Researcher: The target is the phosphocarrier protein HPr from Bacillota, and the binder is a nanobody.

Target sequence: MIQFQVTVMVEGGLHARPAALLVNRAAQSQSKITLNKGDKQADGRSILGIMTLGVSQGDSLTVRVEGSDEEHVAEVIQQMFSHSL

Starting nanobody: QVQLVESGGGLVQTGDSLRLSCAASGRSISDYTLGWFRQAPGKERELVAAISWTGNITYYADFAKGRFTISRDNAKNMLYLRMSSLKPEDTAVYYCAARRATPTFRPRLPYDYWGQGTQVTVSS

Backbone model:
């Protein structure tokens, strides 16, 4: 399992469009992806779960990636949050 | 060229917490991926946790996730492992290890520098 923190840069937080981008990337992986904002947790494949986290611009999330491709998937997700999210 | 010395091991009871420390010397750890390994009697050495050179990415083995936290302090040249909810199965010699950082975090690649280890014994 790989774990890292990301900062949400997108205006409006993880609303429908940014959430869908993340869900689509998660669907292409062989890893389980989990997002945490404090004590709240969401499945990276659940668009409703992600949106329910209540993430705003500037918030920090903990990302956990667990699976056969976890090293590659963790790298891709970090890049998404650095450039697009 | 990096020298590593572990400390903080000991005898504890099931459910206790323990903090291991690893002091590095010879070079700054700021360019190194760091890891904690353990070896129980009659078993092979296994990766417990690893941390990237900046500390922004961590790896945890299945038995360690949710219970153990790896951290580093580059300014103090220190690596740490906080262990909570300890079990008898966690009884082992714990080793600090280092390797040159890679552009992508690769916690399972071979490590070049090793400490002598610190014993952790968890009694029921």
């Amino acid at each position: 399992m790989i774990q890292f923190q990301v900062t949400v840069m997108v205006e409006g937080g993880l609303h429908a469009r940014p959430a869908a981008l993340l869900v689509n990337r998660a669907a292409q992986s062989q890893s389980k992806i989990t997002l945490n904002k404090g004590d709240k947790q969401a499945d990276g494949r659940s668009i409703l779960g992600i949106m329910t986290l209540g993430v705003s611009q500037g918030d920090s999330l903990t990302v956990r990636v667990e699976g056969s491709d976890e090293e590659h998937v963790a790298e891709v997700i970090q890049q998404m949050f650095s450039h697009s999210l | 060229q990096v020298q590593l010395v572990e400390s903080g091991g000991g005898l504890v009871q099931t459910g206790d917490s323990l903090r291991l420390s690893c002091a590095a010397s010879g070079r700054s750890i700021s360019d190194y991926t760091l890891g904690w390994f353990r070896q129980a009697p009659g078993k092979e050495r296994e990766l417990v946790a690893a941390i990237s050179w900046t500390g922004n990415i961590t790896y945890y083995a299945d038995f360690a996730k949710g219970r153990f936290t790896i951290s580093r302090d580059n300014a103090k040249n220190m690596l740490y492992l906080r262990m909570s909810s300890l079990k008898p199965e966690d009884t082992a010699v714990y080793y600090c290890a280092a390797r040159r950082a890679t552009p992508t975090f690769r916690p399972r690649l071979p490590y070049d520098y090793w400490g002598q280890g610190t014993q952790v014994t968890v009694s029921s």

Where is the site?

Modeller: It spans target strand residues Met1 to Gln5 and Glu66, and a helical stretch with Glu70, Glu71, Ala74, Glu75 and Gln78. The nanobody's CDR2 and neighbouring framework lie mainly along the strands, while CDR3 faces the helix. Numbering is sequential along each chain, with no antibody scheme. All structures and binding changes here come from computation on predicted interfaces, not from measurement.

Researcher: Each change is made to the running best and compared with it. What does lysine in place of the binder's Tyr59, in CDR2, do?

Modeller: That mutant is a poorer predicted binder. The tyrosine rests against target Ile2, whereas with lysine the complex has no reliable pose. A flexible, charged chain may be a poor substitute for a ring beside that hydrophobic residue.

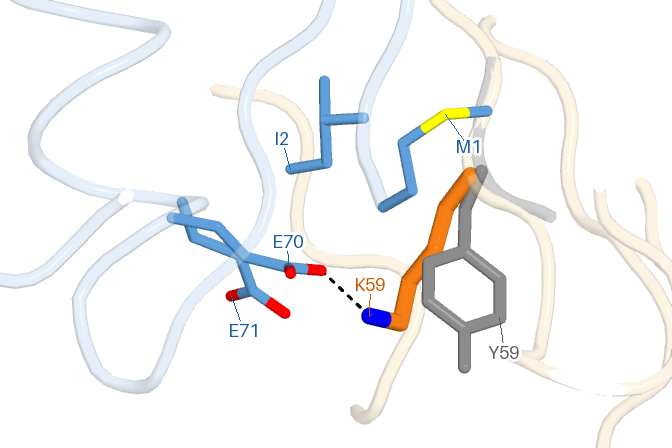
Lysine in place of Tyr59 near Met1, Ile2, Glu70 and Glu71, with the old side chain gray, the new one orange and target residues blue. In every panel, a dashed line is a polar contact in that particular model; the text follows the consensus of the predictions, so the two can differ.

Researcher: And methionine in place of Ile57, also in CDR2?

Modeller: It is predicted to boost binding and becomes the running best. Isoleucine lies against target Phe4 and Gln78; methionine keeps both and adds Ala74. Its longer, unbranched chain probably reaches further between strand and helix.

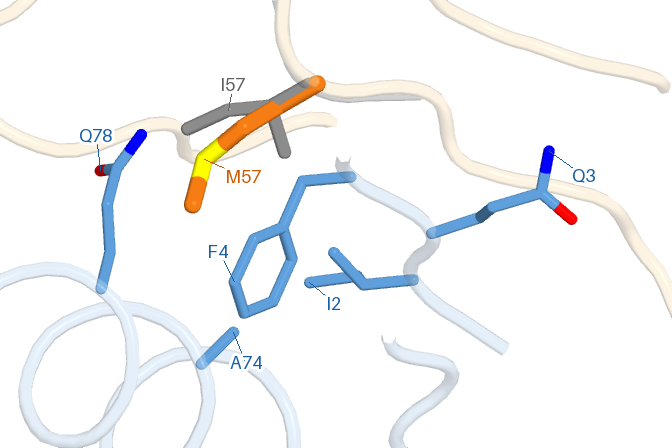
Methionine in place of Ile57, with target Ile2, Gln3, Phe4, Ala74 and Gln78.

Researcher: What about phenylalanine in place of Pro107, in CDR3?

Modeller: It scores below the running best. Proline sits against target Glu71, while phenylalanine meets Ile2 and hydrogen-bonds to Glu71 through its backbone. Binder Phe105 gains contact with Glu75, but Tyr59 leaves Ile2, Thr104 loses a hydrogen bond to Glu75, and Arg108 loses its salt bridge with Glu71. The ring seems to disturb its neighbours.

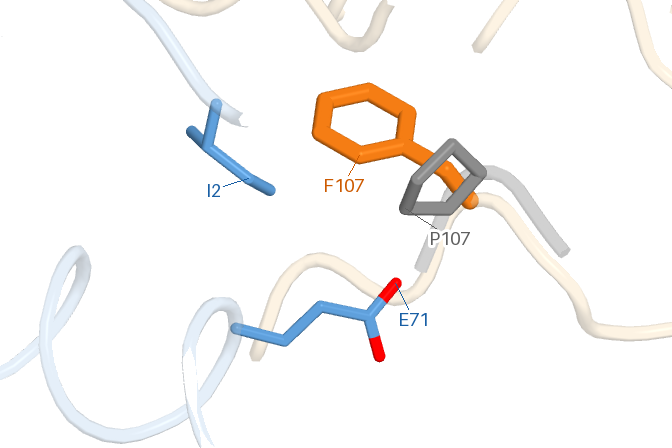
Phenylalanine in place of Pro107, with target Ile2 and Glu71.

Researcher: Leucine in place of Phe105, in the same loop?

Modeller: This is computed to be strongly unfavorable. Phenylalanine only grazes target Ile2 and Glu71, and leucine grazes just Glu71, while binder Thr104 loses its hydrogen bond to Glu75. Such light contacts hardly explain the drop, so the ring may support the loop's shape.

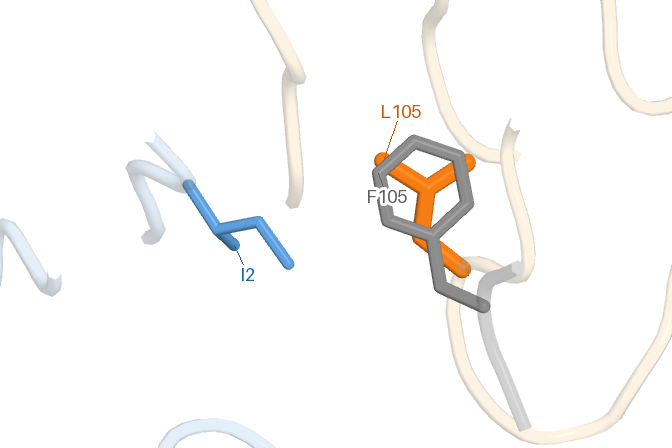
Leucine in place of Phe105, with target Ile2.

Researcher: How does glutamine in place of Thr58, in CDR2, fare?

Modeller: It is a better predicted binder and is carried forward with Met57. Both residues pair backbone to backbone with target Gln3. Threonine also hydrogen-bonds to the Gln3 backbone, whereas glutamine bonds to its side chain. The longer reach plausibly makes a better polar match.

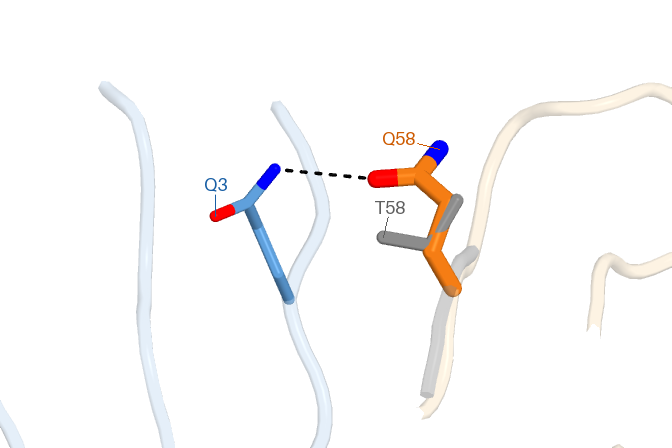
Glutamine in place of Thr58, with target Gln3.

Researcher: Then glutamate in place of Gln58?

Modeller: It scores level with the running best, so glutamine stays. Both hydrogen bonds to target Gln3 persist, and binder Met57 gains contact with Ala74. Shape and the ability to accept a hydrogen bond appear to matter more than charge here.

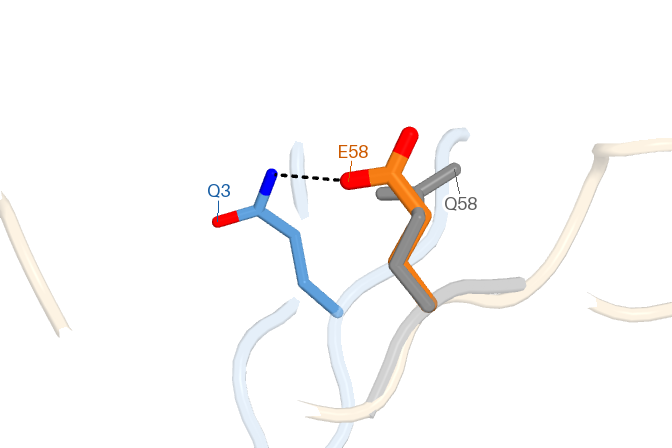
Glutamate in place of Gln58, with target Gln3.

Researcher: And histidine in place of Gln58?

Modeller: That is predicted to diminish binding sharply. The backbone pairing with target Gln3 survives, but the side-chain hydrogen bond goes. Histidine is polar, yet its rigid ring probably cannot put a bonding atom where glutamine does.

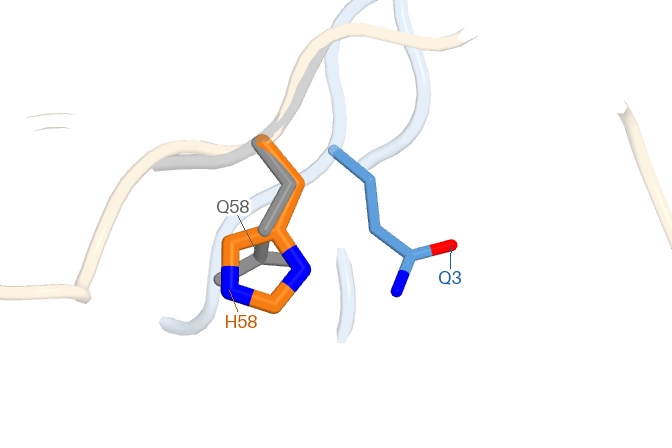
Histidine in place of Gln58, with target Gln3.

Researcher: What does tryptophan in place of Arg106, in CDR3, do?

Modeller: Predicted binding is essentially unchanged, and arginine stays. In the running best, arginine only brushes target Glu71. Tryptophan lies firmly against it, and binder Met57 gains Ile2 and Ala74, but Pro107 loses its contact with Glu71. The gains and loss may cancel.

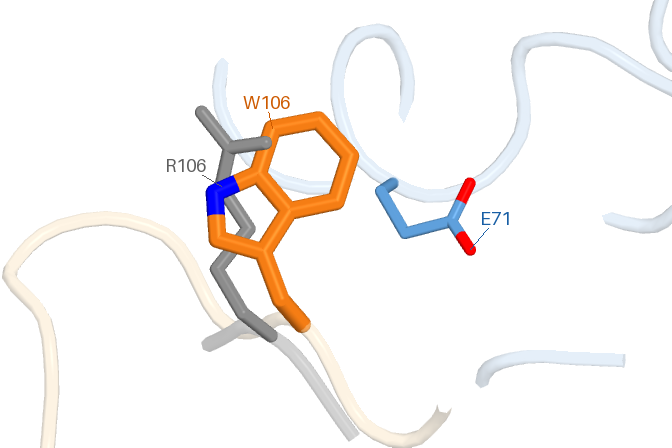
Tryptophan in place of Arg106, with target Glu71.

Researcher: Valine in place of Thr104, also in CDR3?

Modeller: The mutant is a much poorer predicted binder. Threonine touches target Glu75 and hydrogen-bonds to it; with valine, no dependable pose emerges. The two are nearly the same shape, which points to the missing hydroxyl.

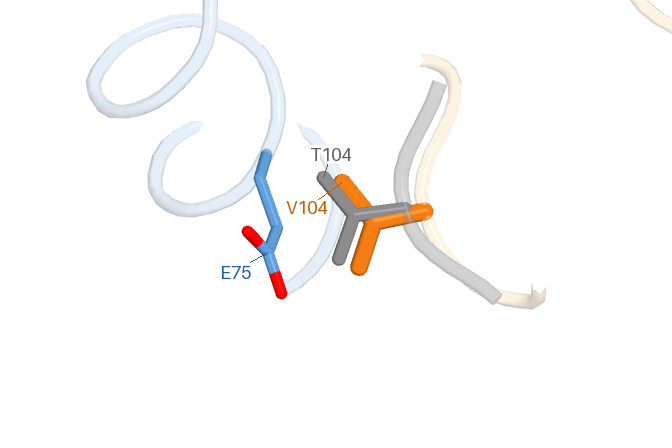
Valine in place of Thr104, laid onto the earlier design's pose, with target Glu75.

Researcher: How about tryptophan in place of Tyr59?

Modeller: It scores about the same, so tyrosine is retained. Tryptophan keeps the contact with target Ile2, adds Met1 and hydrogen-bonds to Glu70, while binder Met57 gains Ala74. Either aromatic ring seems to serve, though the contacts leave unexplained why the additions bring no gain.

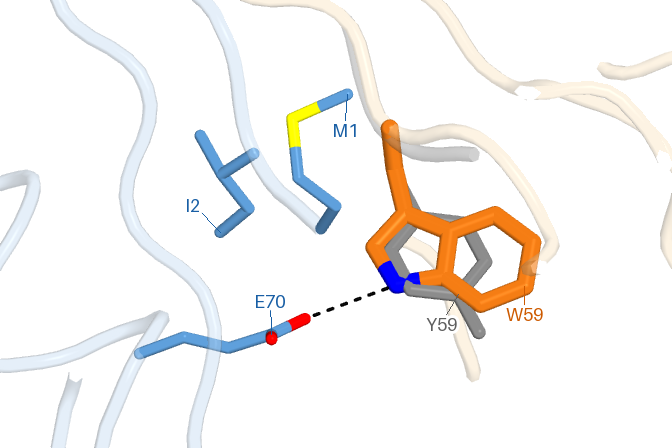
Tryptophan in place of Tyr59, with target Met1, Ile2 and Glu70.

Researcher: And threonine in place of Phe105?

Modeller: It scores far below the running best. The ring's faint contacts with target Ile2 and Glu71 vanish, and threonine makes no lasting ones, although binder Met57 gains Ile2. As with leucine, losing the ring may leave the loop less well supported.

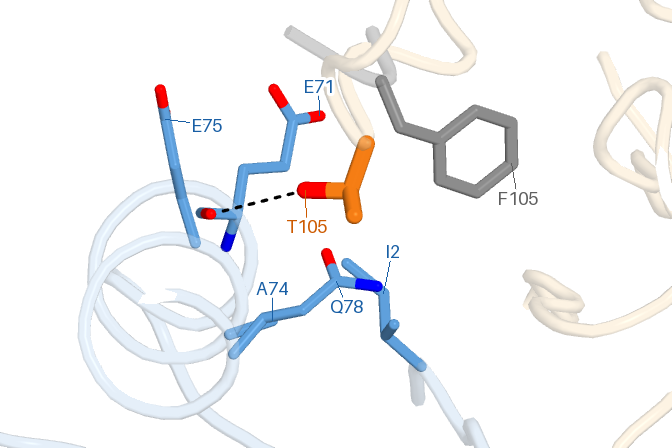
Threonine in place of Phe105, with target Ile2, Glu71, Ala74, Glu75 and Gln78.

Researcher: What about arginine in place of Asn56, in CDR2?

Modeller: The change is computed to be unfavorable. Asparagine skims target Gln3, Phe4, Gln5 and Gln78, and arginine skims only the first three. Its charge finds no salt bridge, but these slight contacts give no firm explanation.

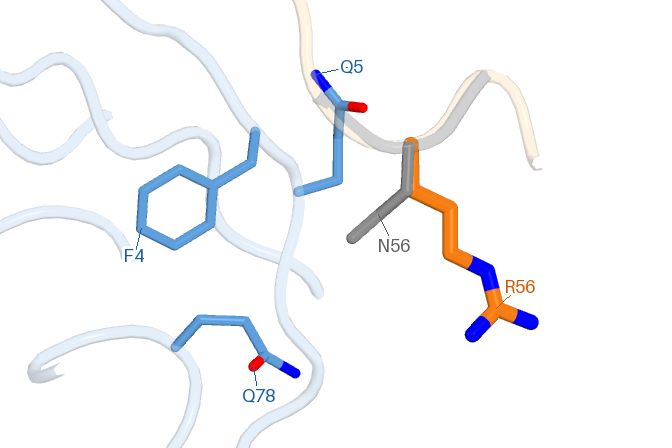
Arginine in place of Asn56, with target Phe4, Gln5 and Gln78.

Researcher: Histidine in place of Thr104?

Modeller: It is a comparable predicted binder, and threonine stays. Histidine preserves both the close contact and the hydrogen bond with target Glu75. Set beside valine, this suggests that donating a hydrogen bond matters more than size.

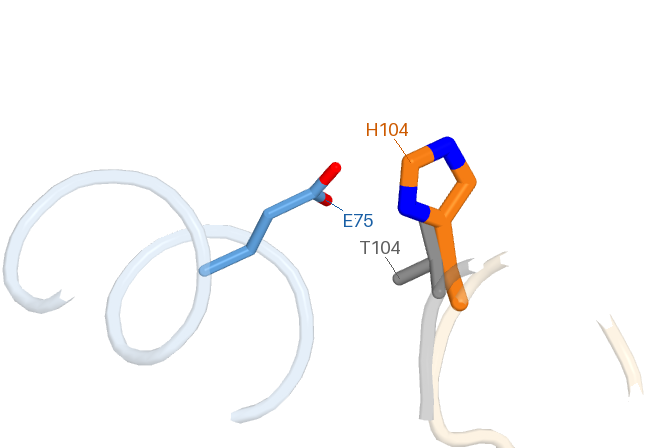
Histidine in place of Thr104, with target Glu75.

Researcher: What happens with tryptophan in place of Gln58?

Modeller: It is predicted to diminish binding. Tryptophan keeps the backbone pairing and spreads over target Gln3, Phe4 and Gln5, but lacks the side-chain hydrogen bond. Binder Arg106 gains a salt bridge with Glu75, while Tyr59 loses Ile2. The added surface may soften the loss compared with histidine, without making up for it.

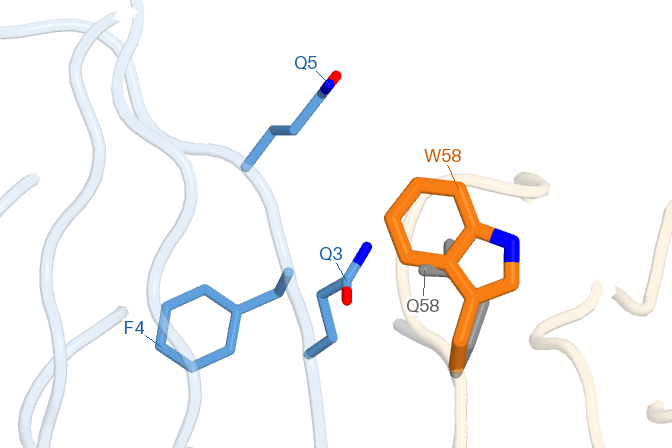
Tryptophan in place of Gln58, with target Gln3, Phe4 and Gln5.

Researcher: And asparagine in place of Tyr59?

Modeller: That mutant scores well below the running best. Asparagine still contacts target Ile2 and adds a hydrogen bond to the Met1 backbone, so the contacts alone do not explain it. Together with lysine and tryptophan, it suggests a need for a broad aromatic face.

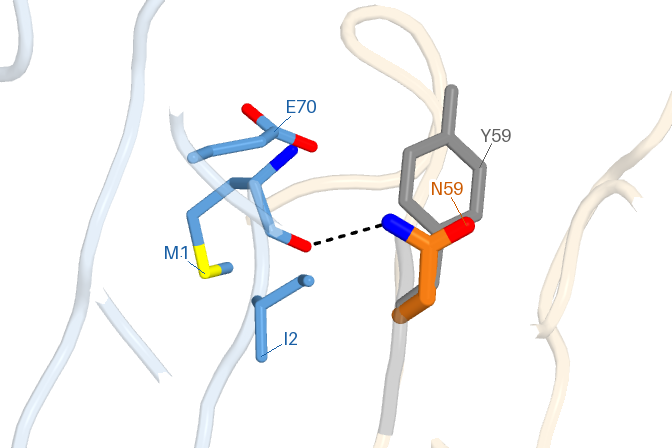
Asparagine in place of Tyr59, with target Met1, Ile2 and Glu70.

Researcher: What about phenylalanine in place of Pro107, now with Gln58 present?

Modeller: It is again a poorer predicted binder. Proline's contact with target Glu71 gives way to a backbone hydrogen bond, the ring meets Ile2, and binder Phe105 gains Glu75. The neighbours lose nothing this time, so their disturbance cannot be the whole reason. Proline's rigidity may help hold the loop.

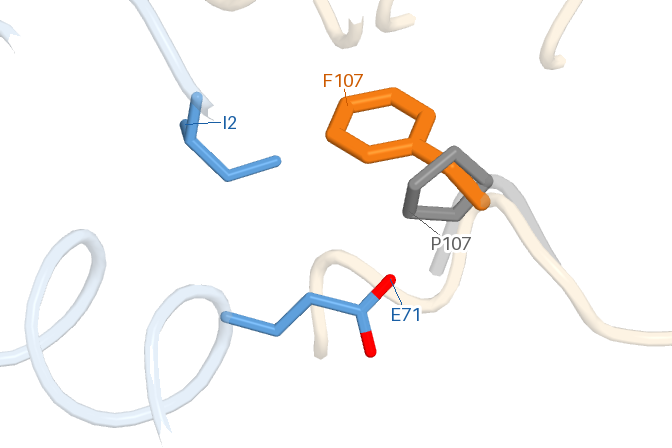
Phenylalanine in place of Pro107, with target Ile2 and Glu71.

Researcher: Leucine in place of Thr104?

Modeller: It is computed to be highly unfavorable, and no trustworthy pose is found. Like valine, leucine cannot supply threonine's hydrogen bond to target Glu75, and a hydrocarbon is probably an ill-suited neighbour for that carboxylate.

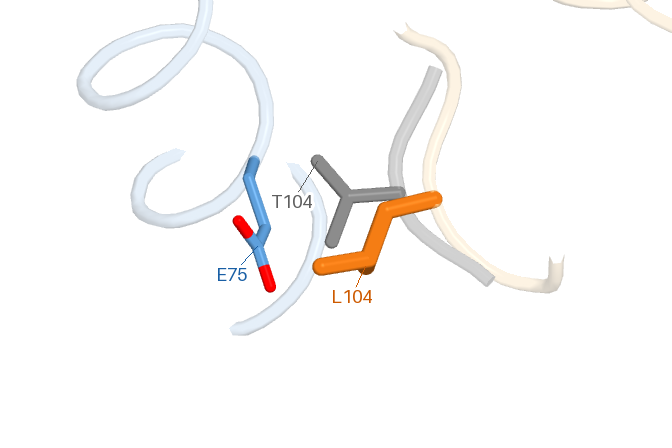
Leucine in place of Thr104, laid onto the earlier design's pose, with target Glu75.

Researcher: How does asparagine in place of Phe105 fare?

Modeller: It is a far poorer predicted binder. The light touches on target Ile2 and Glu71 go, with nothing stable replacing them. Binder Asn56 gains backbone pairing with Gln5, Met57 trades Gln78 for Ile2, and Arg106 settles against Glu71, while Thr104 sits less snugly against Glu75. These widespread shifts fit a structural role for the ring.

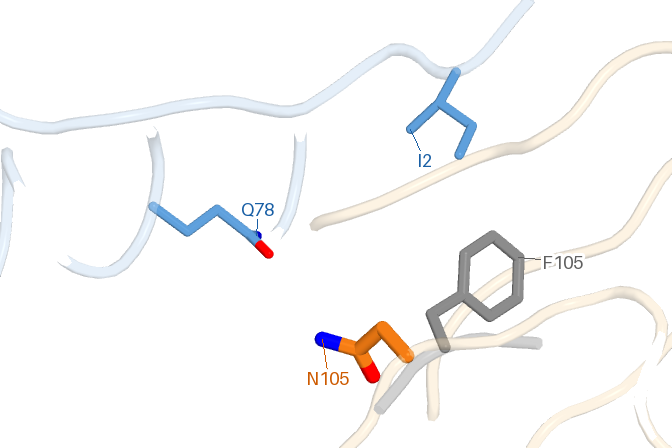
Asparagine in place of Phe105, with target Ile2 and Gln78.

Researcher: And leucine in place of Asn56?

Modeller: It scores below the running best. Like arginine, leucine skims target Gln3, Phe4 and Gln5 but misses Gln78. A small polar residue may suit this glutamine-rich edge, though the contacts are too faint to say.

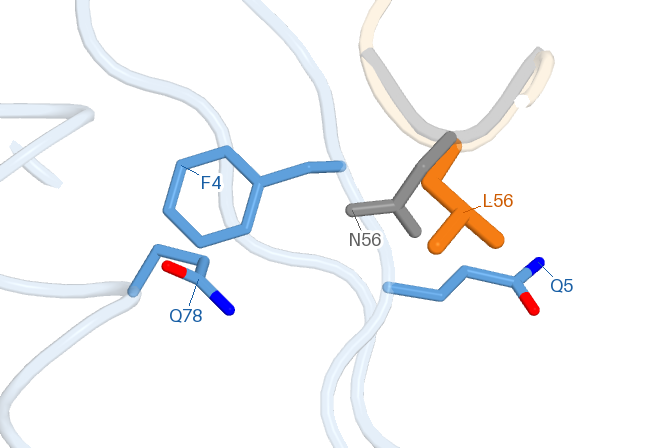
Leucine in place of Asn56, with target Phe4, Gln5 and Gln78.

Researcher: Which design comes out best overall?

Modeller: The one with methionine in place of Ile57 and glutamine in place of Thr58. It is a much better predicted binder than the start, with moderate confidence in its modelled interface.

Final nanobody: QVQLVESGGGLVQTGDSLRLSCAASGRSISDYTLGWFRQAPGKERELVAAISWTGNMQYYADFAKGRFTISRDNAKNMLYLRMSSLKPEDTAVYYCAARRATPTFRPRLPYDYWGQGTQVTVSS

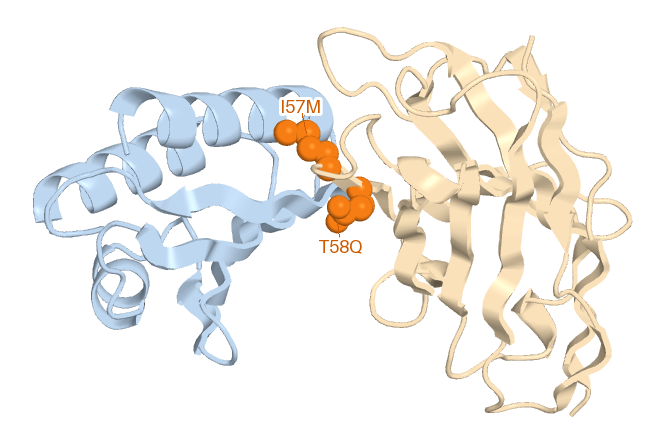
The whole final complex, target pale blue and binder pale orange, with side chains that differ from the start as orange spheres.

Researcher: So what does this target want from a binder?

Modeller: Along the strands, the predictions favor a flexible hydrophobic residue at binder position 57 against target Phe4 and Gln78, glutamine or glutamate at 58 bonding to Gln3, and an aromatic ring at 59 over Ile2. Binder Tyr60 pairs with the Met1 backbone and Lys65 forms a salt bridge with Glu66, though neither is varied.

At the acidic helix, they favor a hydrogen-bond donor at binder position 104 for target Glu75, with Phe105 and Pro107 kept. Binder Arg108, also unvaried, bridges to Glu70, and position 106 tolerates tryptophan. They disfavor arginine or leucine at 56, rings at 58, lysine or asparagine at 59, hydrocarbon side chains at 104 and smaller residues at 105. Extra contacts alone do not ensure better predicted binding.